Engineer: The target is a TonB family protein from Sphingomonas: MNPSIPSEVRKRGISGTAYLVCRVQRNKHLRNCSVLKETPAGSGFGAAALAASPKFRIYPPEVDGKPSDLAWVIVPIEYHFQE

The starting nanobody, numbered sequentially like the target, is: QVQLVESGGGSVQAGGSLRLSCAASGNTGNIVMWGWFRQAPGKEREGVAALLSIVDQTYYADSVKGRFTVSLDNAKNTVYLQMNSLKPEDTALYYCAAQVRRGGYIPLSWSAFDYWGQGTQVTVSA

Modelled complex:
């Protein structure tokens, strides 16, 4: 089973992008993620990206000139149909 | 490389309006966030408004919420700042800034802007 891609999207062969907004922790894990946008709208890429987000690792950006594990980032997740 | 040119600054009485423009040229397809900043004499530069163009989201400093509106004309690669109900405290040099995408994520920080214009002066008299 591949839970990172919605089953209907796999069946229809659709490519697209999900945009998450998350807080980045010092250990590079994400928390407080939510879906800002998905393309195509209604594709389910947002829900798939959100479900996969515990596996993502991002180096924390600086906030006010200091490293912070509470920094917010936008994470674009691209889904490409192969075939 | 992106070049930014601001225009539309000037003098206005308190309560008046101005619209700033910022035209971008160069490799503009990679711009993911537009920002407006200002710096008053003797003060640090501060973020005023930002537009995250990829997801059509806007952010404002508390001091300008409800008075200022940022918008983007993608066809012209031009961002605008509509400034209404201007106060003498809004007097400052206003800068346009752009963040380009260089990685797999987009930092949401006033410190993440890569390119800057030269600024346009806004003066609000009592």
């Amino acid at each position: 089973m591949n839970p990172s891609i919605p089953s209907e999207v796999r069946k229809r062969g659709i490519s697209g992008t999900a945009y998450l907004v998350c807080r980045v922790q010092r250990n590079k894990h994400l928390r407080n993620c939510s879906v800002l946008k998905e393309t195509p709208a209604g594709s389910g890429f947002g829900a798939a990206a959100l479900a996969a987000s515990p596996k993502f690792r991002i180096y924390p950006p600086e906030v006010d000139g200091k490293p912070s594990d509470l920094a917010w980032v936008i994470v674009p997740i691209e889904y490409h149909f192969q075939e | 490389q992106v070049q930014l040119v601001e225009s539309g600054g000037g003098s206005v009485q308190a309560g008046g309006s101005l619209r700033l423009s910022c035209a971008a040229s160069g490799n503009t397809g990679n711009i993911v966030m537009w920002g407006w900043f200002r710096q008053a004499p003797g003060k640090e530069r501060e973020g005023v408004a930002a537009l995250l163009s990829i997801v059509d989201q806007t952010y404002y400093a508390d001091s300008v919420k409800g008075r200022f509106t940022v918008s983007l004309d993608n066809a012209k690669n031009t961002v605008y700042l509509q400034m209404n109900s201007l106060k003498p405290e809004d007097t400052a040099l206003y800068y346009c800034a752009a963040q380009v995408r260089r990685g797999g994520y987009i930092p949401l920080s006033w410190s993440a802007f890569d390119y800057w214009g030269q600024g346009t002066q806004v003066t609000v008299s009592a």

Analyst: All structures and outcomes here are computed predictions, untested by experiment.

Engineer: What does I54D do in the binder's CDR2? Ile54 packs against target Tyr19, and its backbone hydrogen-bonds to Lys37.

Analyst: The variant ranks about level with the starting design, which stays the baseline. Asp54 keeps both contacts and adds a hydrogen bond to Tyr19, perhaps offset by the cost of desolvating a charge.

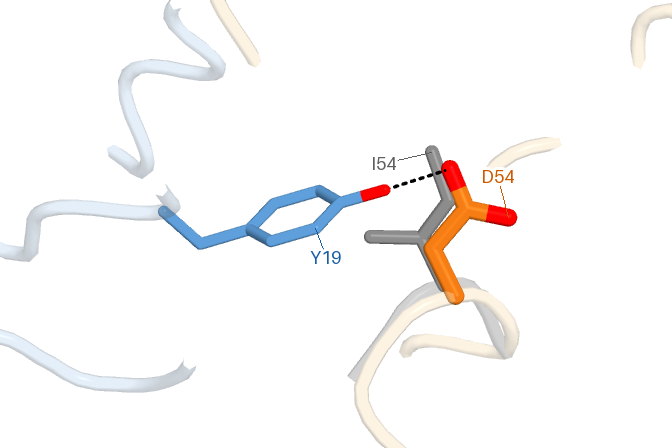
I54D beside target Tyr19, with the old side chain gray, the new one orange and target residues blue. Dashes in these pictures mark polar contacts in a single prediction; the text goes by what most predictions agree on, which may be fewer bonds.

Engineer: And Y105L in CDR3? Tyr105 lies against target Ile58 and Val73 and hydrogen-bonds to the Tyr59 backbone.

Analyst: It ranks lower. Leucine touches Ile58 and Val75, but its side chain cannot hydrogen-bond, which probably matters here.

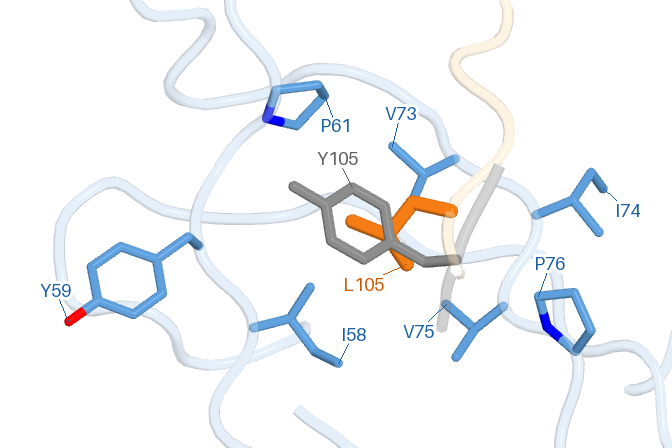
Y105L among target Ile58, Tyr59, Val73 and Val75.

Engineer: What about Y105N, replacing the same ring with a small amide?

Analyst: That ranks far lower, with no reliable binding pose predicted. Asparagine is probably too short and polar to cover the hydrophobic patch and reach the backbone beyond.

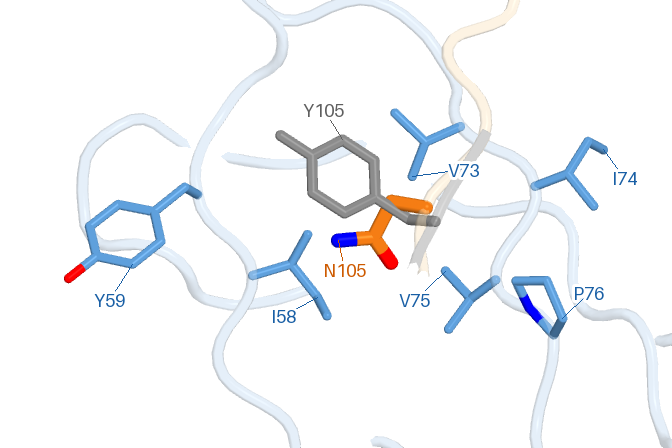
Y105N with target Ile58, Tyr59 and Val73.

Engineer: And Y105R, putting a long, charged chain there?

Analyst: The ranking hardly moves, so Tyr105 stays. Arginine lies along target Ile58, Pro61 and Val73 and hydrogen-bonds to the Tyr59 and Pro60 backbones. The site seems to want a long packing surface ending in a donor.

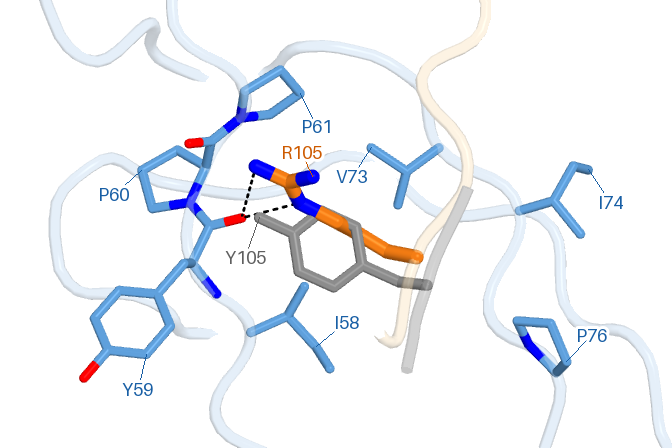
Y105R near target Ile58, Tyr59, Pro60, Pro61 and Val73.

Engineer: How does I54V/Q99K/G104R fare? Ile54 contacts target Tyr19 and Lys37, while in CDR3 Gln99 has no steady partner and Gly104 grazes target Pro76.

Analyst: It ranks about the same and is not kept. Val54 retains Tyr19 but loses the Lys37 bond, and Lys99 finds no lasting contact. Arg104 reaches target Pro3 and Ser7 and bonds to the Pro6 backbone. Gains and losses may cancel.

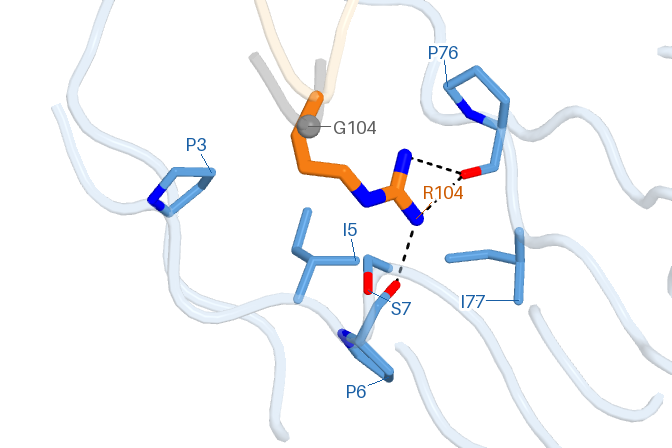
G104R near target Pro3, Pro6, Ser7 and Pro76.

Engineer: What about L52V/Q57R/G103N? In CDR2, Leu52 rests on target Ile74 and Gln57 brushes Leu36; Gly103 in CDR3 has no stable contact.

Analyst: This ranks higher and becomes the baseline. Val52 still meets Ile74, Arg57 now packs against Leu36, and Asn103 remains unengaged. Arginine's long aliphatic stem may help, but no mutation can be credited individually.

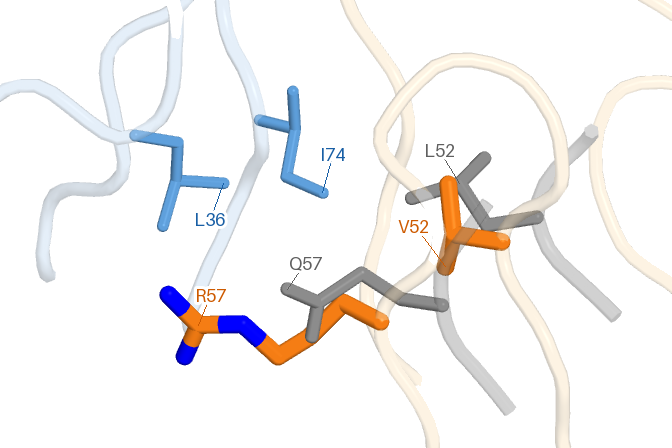
L52V and Q57R with target Leu36 and Ile74.

Engineer: And I106Y? Binder Ile106 packs against target Ile74, and their backbones share a hydrogen bond.

Analyst: The variant ranks lower. Tyrosine keeps both interactions and adds target Pro76, but binder Leu108 loses its packing against Val73 and Ile74. The bulkier ring may unsettle the loop along this target strand.

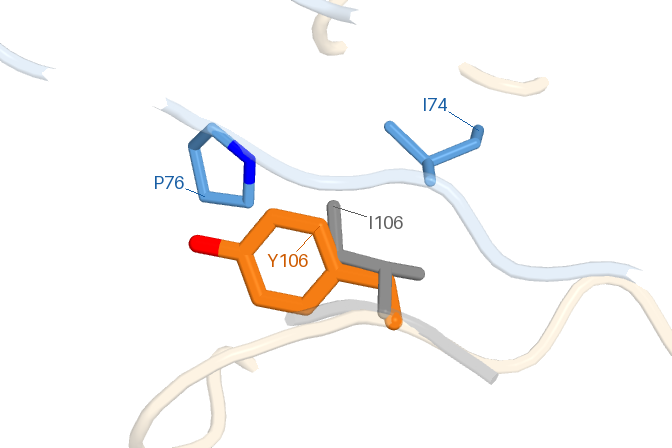
I106Y beside target Ile74 and Pro76.

Engineer: What happens with V55N? Val55 in CDR2 sits against target Tyr19, Leu36 and Lys37.

Analyst: It ranks much lower. Asn55 holds only Leu36. A polar amide likely suits this patch of ring and aliphatic carbons poorly.

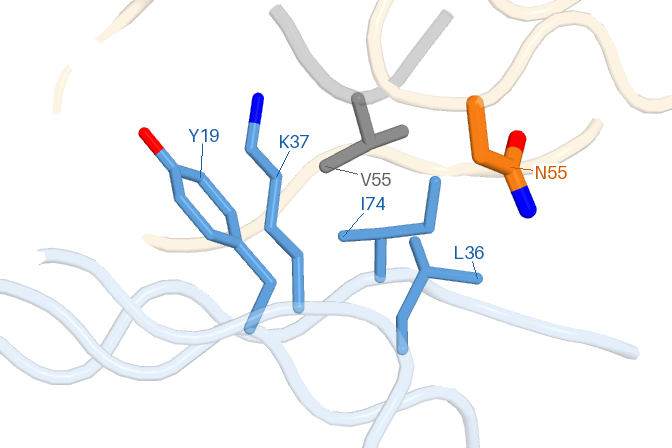
V55N among target Tyr19, Leu36, Lys37 and Ile74.

Engineer: And I54W/R101I/G104M? Ile54 contacts target Tyr19 and Lys37, Arg101 skims target Pro76 and Glu78, and Gly104 grazes Pro76.

Analyst: Together they rank far lower. The binder cannot be placed with confidence, so contacts offer no explanation. Tryptophan might crowd Tyr19, but either other mutation could be responsible.

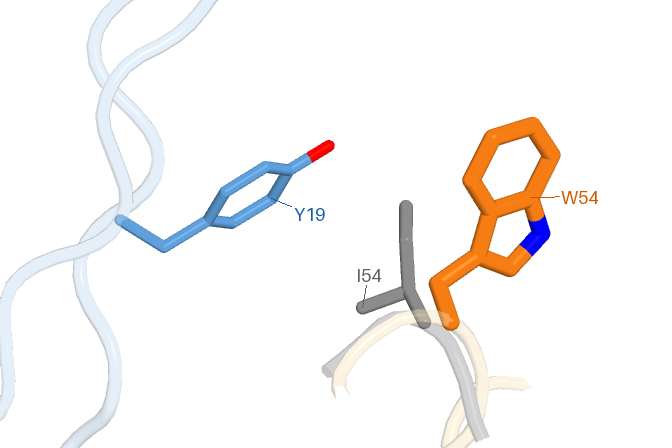
I54W beside target Tyr19, with the variant laid onto the baseline's pose.

Engineer: How about S109A? Ser109 in CDR3 lightly touches target Glu62 and Val63.

Analyst: It roughly ties with the baseline, so serine stays. Alanine makes no persistent contact, suggesting the hydroxyl contributes little in this design.

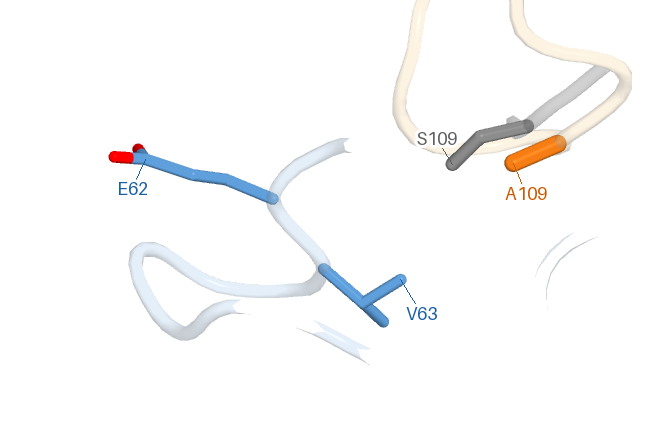
S109A near target Glu62 and Val63.

Engineer: What does P107T do? Binder Pro107 rests against target Pro61.

Analyst: Threonine ranks higher and is carried forward. It still meets Pro61, while binder Leu108 loses contact with Val73. The contacts don't explain the gain; releasing proline's backbone constraint may let CDR3 settle better.

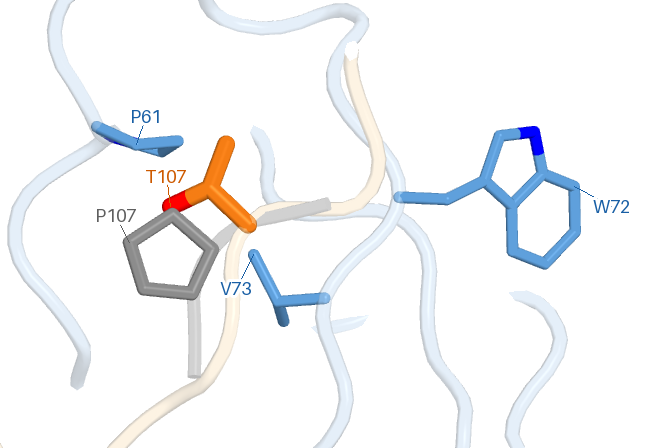
P107T with target Pro61, Trp72 and Val73.

Engineer: And G104N, at the glycine that grazes target Pro76?

Analyst: The rank is essentially unchanged, and glycine stays. Asn104 only brushes target Met1, Val75 and Pro76, so the position looks peripheral.

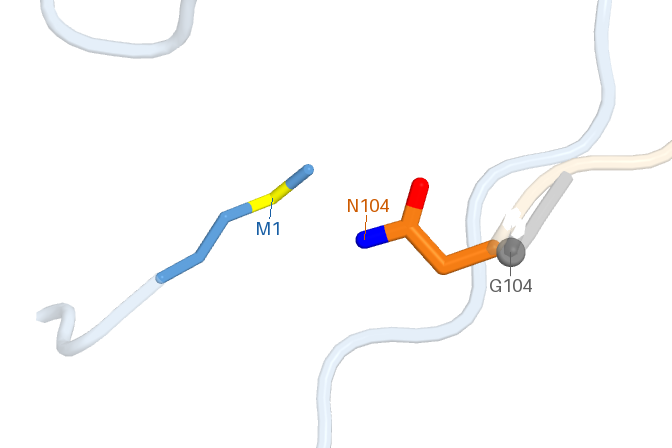
G104N near target Met1.

Engineer: What about S111G? Ser111 in CDR3 hydrogen-bonds to Asp64 in a target loop.

Analyst: It ranks higher, giving a new baseline. Gly111 bonds to Asp64 backbone to backbone, while binder Val55 gains packing against Ile74, and Ser109 against Val63. Removing the side chain probably permits a closer approach.

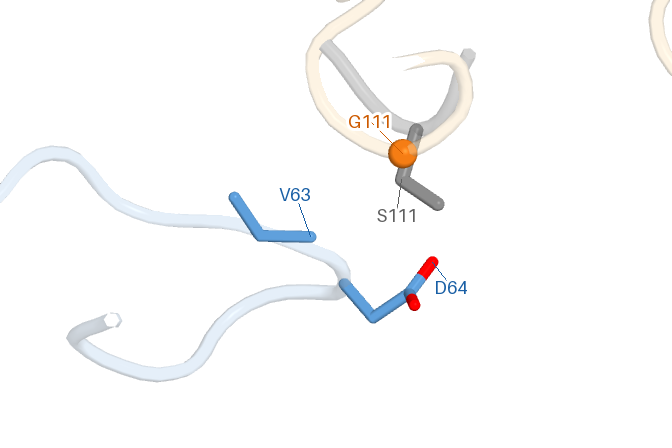
S111G beside target Val63 and Asp64.

Engineer: And S109V, now that Ser109 rests on target Val63?

Analyst: Valine ranks far lower, although it keeps Val63 and adds target Ala71. The contacts alone don't account for that. Its branched side chain may strain a closely fitted loop, whereas the smaller alanine is tolerated in the earlier baseline.

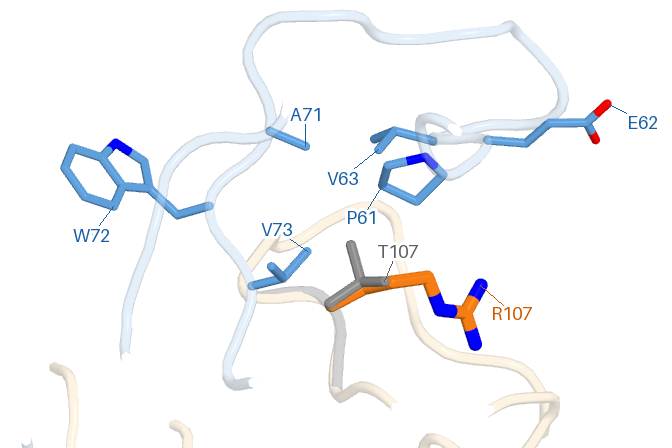
T107R near target Pro61, Glu62 and Trp72.

Engineer: Before going on from that baseline, what about T107R, which precedes S109V in the series? Thr107 sits against target Pro61.

Analyst: It ranks lower, so threonine stays. Arginine keeps Pro61 and binder Leu108 regains Val73, but Val55 loses target Ile74. The larger residue may alter how both loops sit.

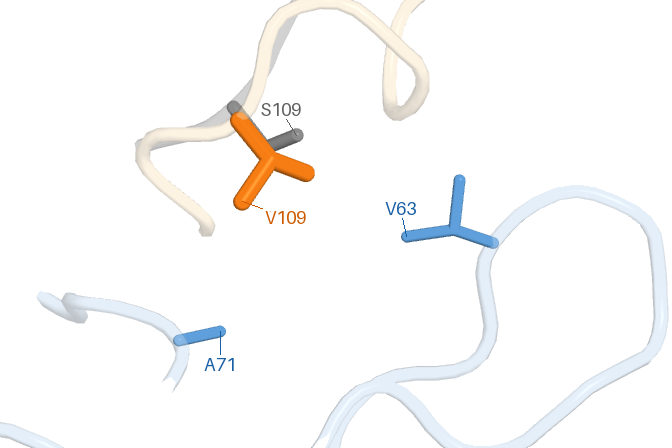
S109V with target Val63 and Ala71.

Engineer: How does W34Y fare? Trp34 in CDR1 has no steady contact with the target.

Analyst: It ranks about level and is not adopted. Tyr34 also stays off the interface, where one aromatic residue can apparently replace another.

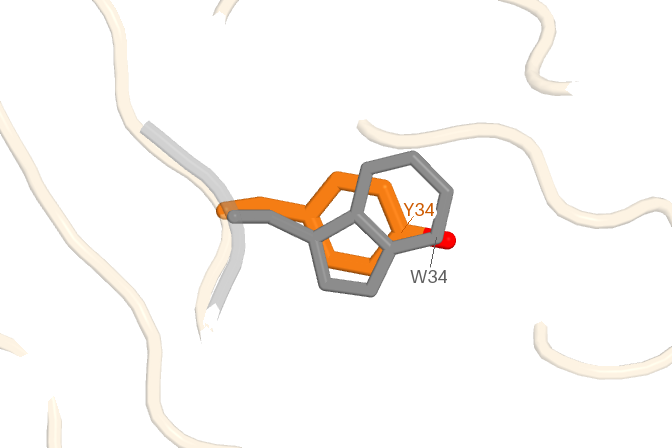
W34Y, with no target residue close enough to draw.

Engineer: What about Y105F/T107A/L108P? Tyr105 now touches target Ile58, Pro61, Val73 and Val75 and bonds to Tyr59. Thr107 meets Pro61. Leu108 packs against target Trp72 and Ile74 and pairs with the Trp72 backbone.

Analyst: The variant ranks far lower, and the pose shifts. Phe105 loses the Tyr59 bond and Val75, Ala107 keeps Pro61, and binder Val55 loses Ile74. Pro108 touches Trp72, Val73 and Ile74 but loses the backbone bond. Phenylalanine lacks the hydroxyl and proline the amide hydrogen, so missing donors are plausible causes, though neither is isolated.

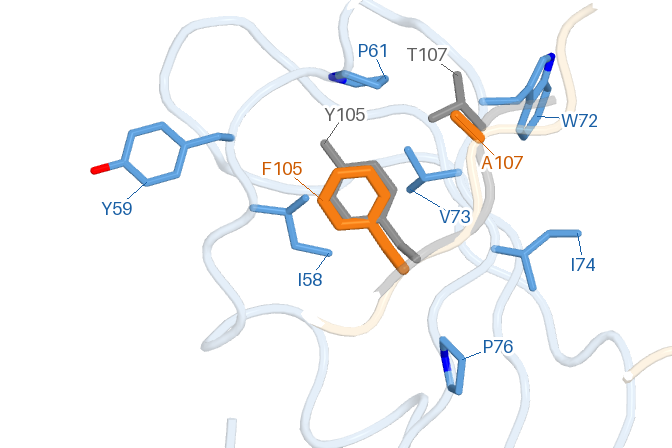
Y105F and T107A among target Ile58, Tyr59, Pro61, Trp72 and Val73.

Engineer: And T107P, returning proline to where threonine meets target Pro61?

Analyst: The reversal ranks lower. Proline keeps that contact, but binder Val55 loses Ile74. This again suggests that threonine helps through the seating of the loops.

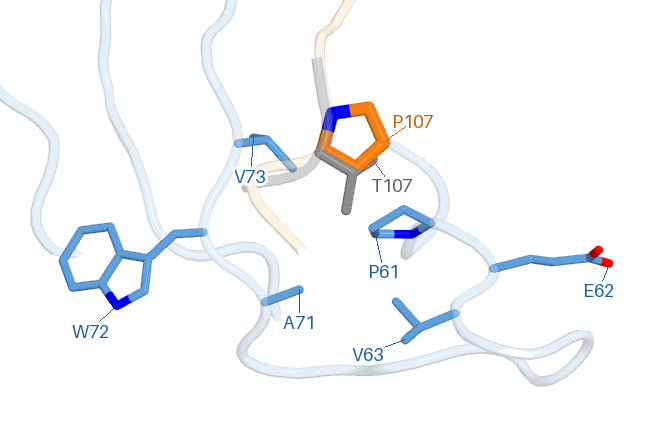
T107P near target Pro61, Trp72 and Val73.

Engineer: Which design is best overall?

Analyst: The one carrying L52V/Q57R/G103N/P107T/S111G ranks far higher than the start and has a confidently predicted interface: QVQLVESGGGSVQAGGSLRLSCAASGNTGNIVMWGWFRQAPGKEREGVAALVSIVDRTYYADSVKGRFTVSLDNAKNTVYLQMNSLKPEDTALYYCAAQVRRNGYITLSWGAFDYWGQGTQVTVSA

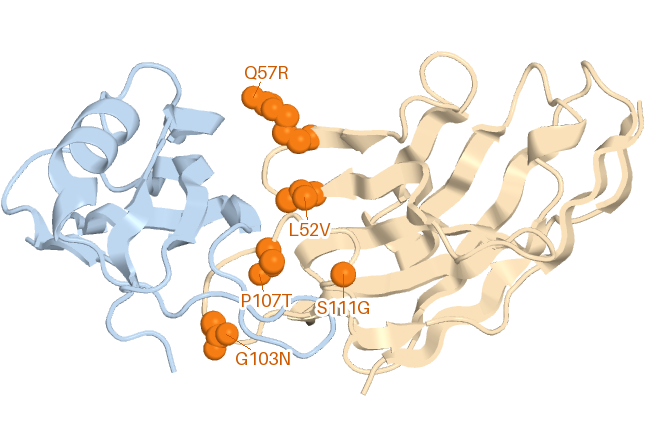
The final complex, with the target pale blue, the binder pale orange and side chains that differ from the start as orange spheres.

Engineer: What does this target want from a binder?

Analyst: The predictions favor a CDR3 that pairs with the target's backbone: binder Ile106 with Ile74, Leu108 with Trp72, and Gly111 with Asp64. Aliphatic side chains at 106 and 108 cover that strand. Position 105 does best with a long side chain that packs against target Ile58 and Val73 while donating a hydrogen bond to Tyr59, as tyrosine and arginine do. Threonine is preferred at 107, and a small residue at 109.

In CDR2, they favor hydrophobic Val55 against target Tyr19, Leu36, Lys37 and Ile74. Around it, binder Val52 covers Ile74, Ile54 meets Tyr19, and Arg57 both packs against Leu36 and bonds to its backbone.

They disfavor asparagine at binder position 55, shorter residues at 105, tyrosine at 106, proline or arginine at 107, valine at 109 and, less certainly, proline at 108. An extra local contact seems to count for less than keeping both loops seated.